Designing a nanobody against a single-stranded DNA-binding protein

The target is single-stranded DNA-binding protein from Flavobacterium.

Target sequence: MEIIGRLTADSTVKTIGENRQVLNFSIAMNDSYKPKDGEKKEVTTYVDCSFWRDAKRAQWLKKGAMVQLTGRIGLNAYIDREGNAVARLTFHVNEINILVFAKKEGQPIAVREGMNFVPDVSELPTEDLPF

Starting nanobody, numbered sequentially along its chain: QVQLQESGGGLVQPGGSLRLSCAASGLIAGIQAASWYRQAPGKERELVATTFNFGDSGQYADSVKGRFTISRDNAKNTVSLQMNSLKPEDTAVYYCNLAIFGGNEWYDYWGQGTQVTVSS

The two are predicted to dock like this:
Amino acid sequence: MEIIGRLTADSTVKTIGENRQVLNFSIAMNDSYKPKDGEKKEVTTYVDCSFWRDAKRAQWLKKGAMVQLTGRIGLNAYIDREGNAVARLTFHVNEINILVFAKKEGQPIAVREGMNFVPDVSELPTEDLPF
Amino acid sequence: QVQLQESGGGLVQPGGSLRLSCAASGLIAGIQAASWYRQAPGKERELVATTFNFGDSGQYADSVKGRFTISRDNAKNTVSLQMNSLKPEDTAVYYCNLAIFGGNEWYDYWGQGTQVTVSS
């Protein structure tokens, strides 16, 4: 299975068990449409990703990077301390392909809507707000 | 608050079998990764087997492949390790490790360990 989205924050690395590392990040899959009544509607799906194969990839997985992921989708469902039912989409990542790097890494800009578009003159992304 | 109880260790002859069990209580979220580690006297703790929250066949250290099988029962929050064709080199304290993801954070929990001794 393959999914594409942008990191909502810098990736993190957590040590689990003895000397095992998991690389963690969440992606936003944004979609927008304009109904006939003229109001633009935004739809964002968040997926919590875990990558157990190589935590060194964290250095390239920064907020705003666009990634293509292969792996297995799942669901993490539980009742939290406040008694609320929580369900989160999860993705166990097998492979990571960085389509667009975060701006601070100086990658060339592809002049195209959606994918491979990274303004090269911007500071760290301030577009952490969902659109 | 989370409690892990390992059981099923003991003394066994070479070629014998044991089944280890790790029961969890007080978990706030589903187990994302379940693992067994072992530590022999004077050695560092090593990963033996792991399984994830999707019905995988498990991942194993080379020294136990084909002899050990990790499994989980999500309804009972229990993780098991079937150990067949045991060797003296398998003598160690075996530890269960459970990893959960909740509240945007990873947590892992260790059991206290169960002794496995393989001697003729």

All structures and outcomes here come from a prediction model, so real binding may differ.

What does G30V+W106Q do in the binder's CDR1 and CDR3 loops?

Prediction: The variant is predicted to bind more weakly. Binder W106 lies against target K14, I16, V22, N24 and W52. Glutamine keeps I16 and hydrogen-bonds to K14 and N24, but covers less surface. Position 30 stays peripheral, so losing the broad ring is the likelier cause, though this step cannot separate the mutations.

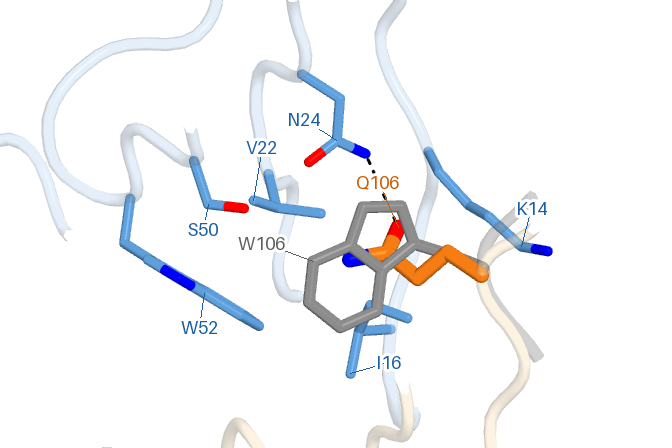
W106Q near target K14, I16, V22, N24 and W52, with the old side chain gray, the new one orange and target residues blue. Only one of the repeated predictions is pictured each time, with dashes for its possible hydrogen bonds; the discussion ignores those that don't recur across predictions.

How does G30R+F101V fare?

Prediction: This pair is predicted to bind more tightly and becomes the parent sequence. Binder V101 gives up phenylalanine's packing against target D48 but keeps the backbone hydrogen bond to N76, while R30 only grazes the target. Elsewhere, binder I28 gains a backbone hydrogen bond with target I79, and binder R45 a salt bridge with target E18. Neither mutation can be credited alone.

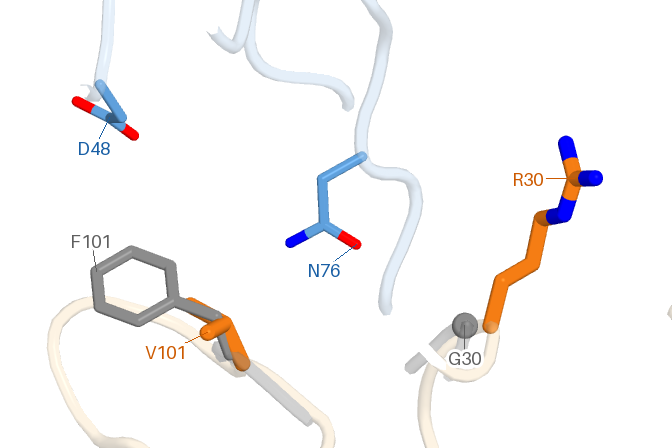
G30R+F101V with target D48 and N76.

What happens with A29S in CDR1?

Prediction: It is predicted to bind far worse. Binder A29 rests against target Y78, and with serine the model finds no reliable placement for the nanobody. A hydroxyl may be costly to bury where a methyl group meets an aromatic ring.

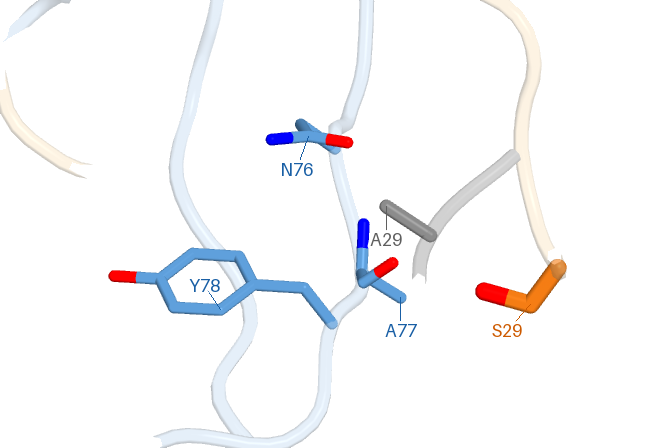
A29S laid onto the parent's pose, near target N76, A77 and Y78.

Does A33M, a longer side chain in CDR1, make a difference?

Prediction: Binding is predicted to stay about the same, and the mutation is not kept. Methionine retains alanine's contact with target W52 and reaches I16, but binder A99 loses its own contact with I16. The gain and loss may cancel.

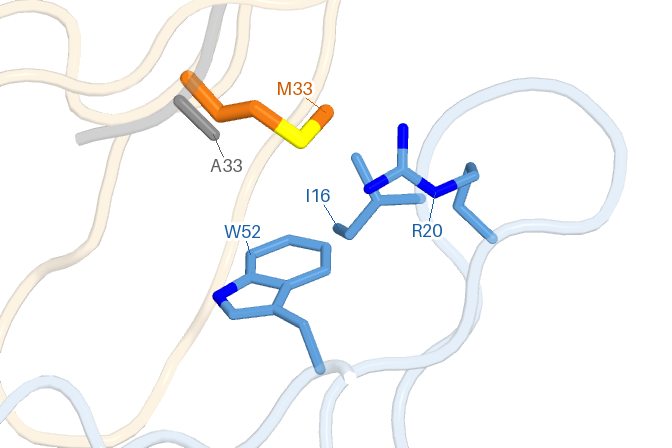
A33M with target I16, R20 and W52.

What about N97D, at the base of CDR3?

Prediction: The nanobody is predicted to bind far more weakly. Binder N97 only brushes target I16 and G17, yet the aspartate variant has no dependable bound arrangement. The contacts do not explain this, though a charge in a sheltered spot could be unfavorable.

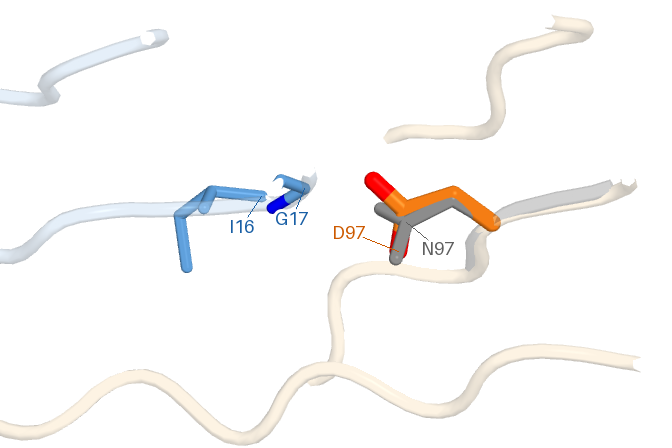
N97D overlaid on the parent's pose, beside target I16 and G17.

How does the design respond to G102R in CDR3?

Prediction: It is predicted to bind better, and R102 enters the parent sequence. Glycine hardly reaches target Y78, whereas arginine packs against it, and binder Y37 gains contact with target G17. The added packing seems to outweigh both the like charge of nearby target R81 and the contacts lost by binder I28 and A99.

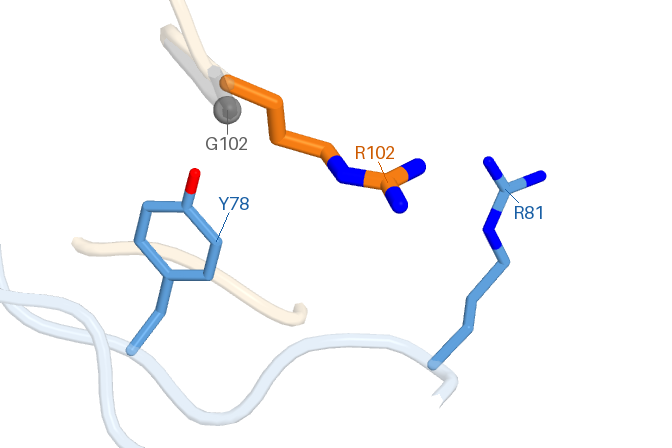
G102R with target Y78 and R81.

What if R102D reverses that charge?

Prediction: The variant is predicted to bind more tightly still and becomes the parent sequence. Binder D102 keeps the packing against target Y78, hydrogen-bonds to it and forms a salt bridge with R81. Turning repulsion into attraction probably more than repays the lost hydrogen bond from binder Q32 to target N76.

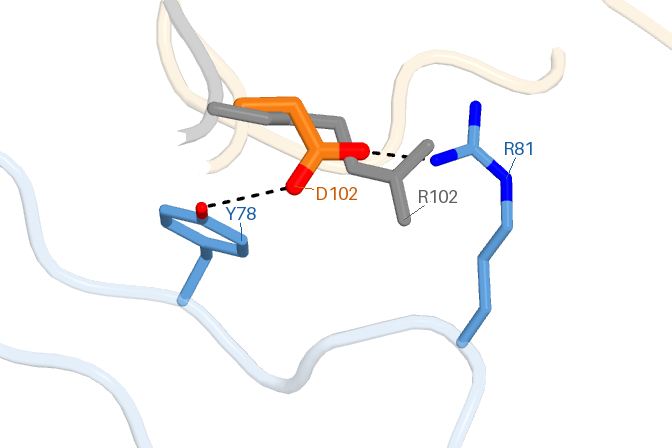
R102D with target Y78 and R81.

What comes of D108Q, further along CDR3?

Prediction: Weaker binding is predicted. Glutamine preserves aspartate's contacts with target I16 and G17 and adds a hydrogen bond to the T15 backbone. Binder N104 also gains contacts, but G103 loses its backbone hydrogen bond to target Y78. The loop may be trading a valuable interaction for lesser ones.

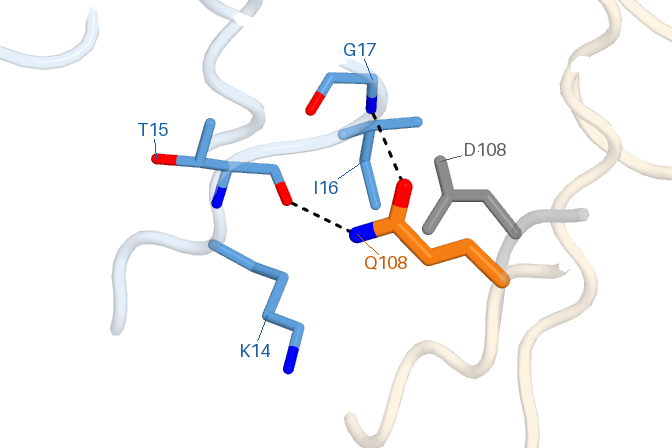
D108Q with target K14, T15, I16 and G17.

How does an aromatic ring in CDR1, R30F, affect things?

Prediction: This design is predicted to bind much worse. Phenylalanine packs against target N76, which arginine only skims. However, binder V101 loses its backbone hydrogen bond to N76, and binder D102 loses its hold on target Y78. The ring plausibly crowds CDR3 away from that strand.

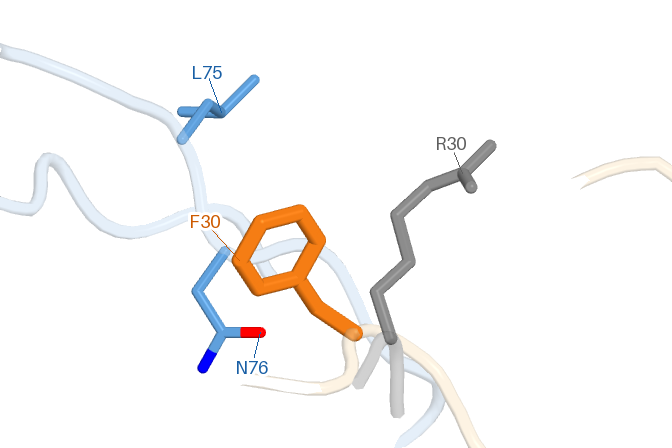
R30F with target L75 and N76.

What follows from F52L+D56V in CDR2?

Prediction: The pair is predicted to bind far more weakly. In the parent, binder F52 sits against target W52 and H92, while binder D56 lightly meets target R72. The variant cannot be placed with confidence. Lost aromatic packing is a reasonable suspect, but either mutation could contribute.

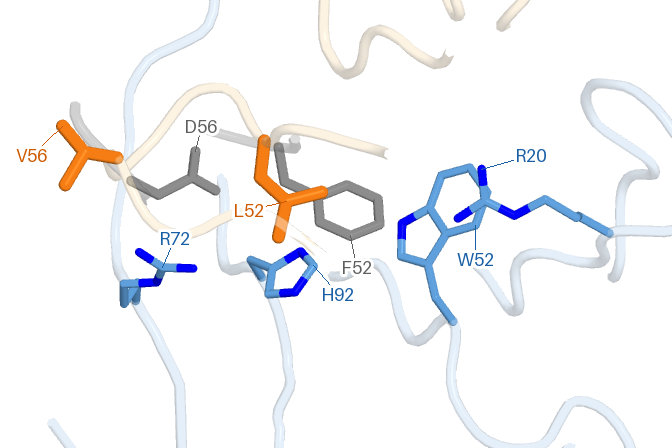
F52L+D56V laid onto the parent's pose, with target W52, R72 and H92.

Does swapping isomers with I28L matter?

Prediction: Leucine is predicted to bind worse. Both side chains make only glancing contact around target Y78 and I79, yet binder D102 and G103 lose their hydrogen bonds to Y78, even as binder F54 gains packing against target R72. The shape of CDR1 may help position CDR3.

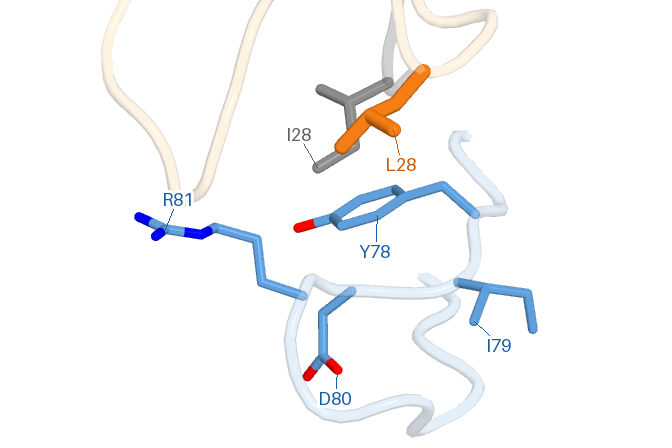
I28L with target Y78, I79, D80 and R81.

Where does F52I+N53V lead?

Prediction: Far weaker binding is predicted. Binder I52 still meets target W52 but not H92, and position 53 loses its faint contact with target R72. The nanobody shifts, forming new contacts but separating binder A29, A33 and S35 from target Y78, W52 and R20, respectively. This again suggests a role for the F52 ring without isolating it.

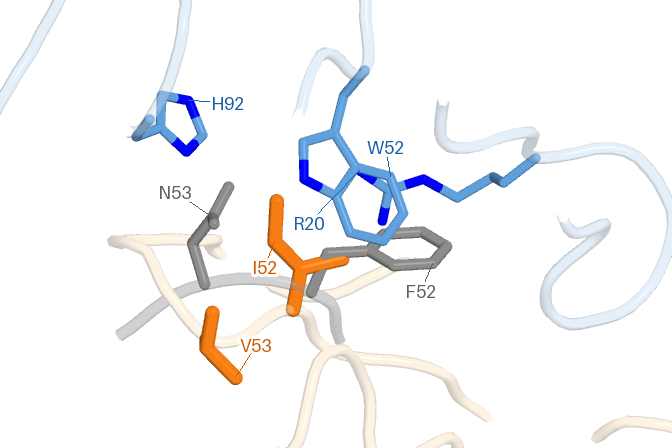
F52I+N53V near target R20, W52 and H92, with the parent binder laid onto the new pose.

What is the effect of W106I?

Prediction: The variant is predicted to bind much more weakly. Tryptophan spans target I16, V22, N24 and W52 and hydrogen-bonds to N24, whereas isoleucine reaches only I16. The nanobody moves, and binder A29, L47 and F52 lose contacts. Hydrophobicity alone apparently cannot replace the large, flat ring.

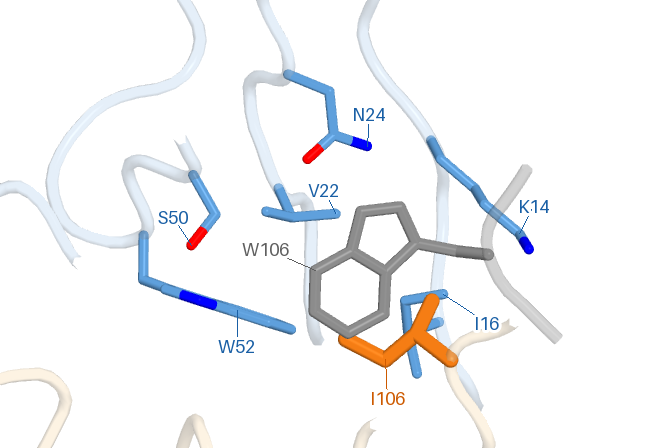
W106I with target I16, V22, N24 and W52.

How does a step with R30Y+V101L turn out?

Prediction: It is predicted to bind far worse. Binder Y30 now presses against target A77, and binder L101 adds packing to its backbone hydrogen bond with target N76. Yet binder D102 and G103 let go of target Y78. The resemblance to R30F points to the aromatic ring, although leucine may share responsibility.

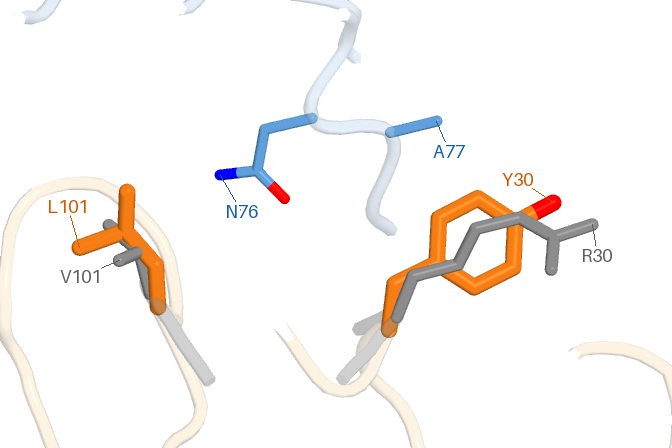
R30Y+V101L with target N76 and A77.

What does T50D do in CDR2?

Prediction: With aspartate, the nanobody is predicted to bind more weakly. Binder T50 both hydrogen-bonds to and packs against target R20, and D50 replaces these contacts with a salt bridge. The charge pair may not repay the lost packing and the cost of shedding water.

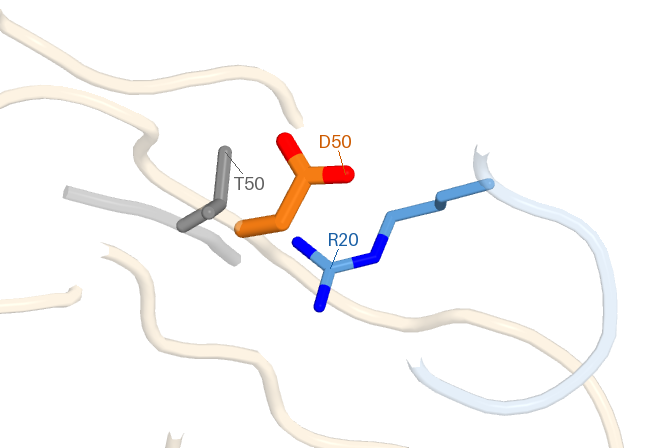
T50D with target R20.

The best design overall carries G30R+F101V+G102D and is predicted to bind far more tightly than the starting nanobody, with a confidently modelled interface.

Its sequence: QVQLQESGGGLVQPGGSLRLSCAASGLIARIQAASWYRQAPGKERELVATTFNFGDSGQYADSVKGRFTISRDNAKNTVSLQMNSLKPEDTAVYYCNLAIVDGNEWYDYWGQGTQVTVSS

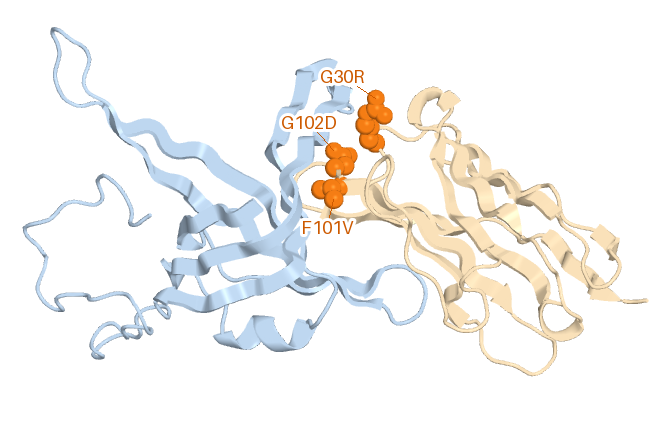
The whole final complex, with the target pale blue, the binder pale orange and the side chains of G30R+F101V+G102D as orange spheres.

The predictions favor a binder whose CDR3 holds the target strand around N76 and Y78. That means backbone hydrogen bonds from binder V101 and G103, and an aspartate at 102 that engages target Y78 and R81. They also favor a broad tryptophan at binder 106, a small nonpolar alanine at 29, threonine at 50 against target R20, and probably an aromatic ring at 52. Binder Y37, D108 and W110 complete the interface along target I16 to E18, and binder position 33 accepts alanine or methionine.

On the binder, the predictions disfavor aromatic rings at 30, smaller residues at 106, serine at 29, aspartate at 50 or 97, leucine at 28 and glutamine at 108. New contacts did not compensate in any variant that loosened the hold on target Y78.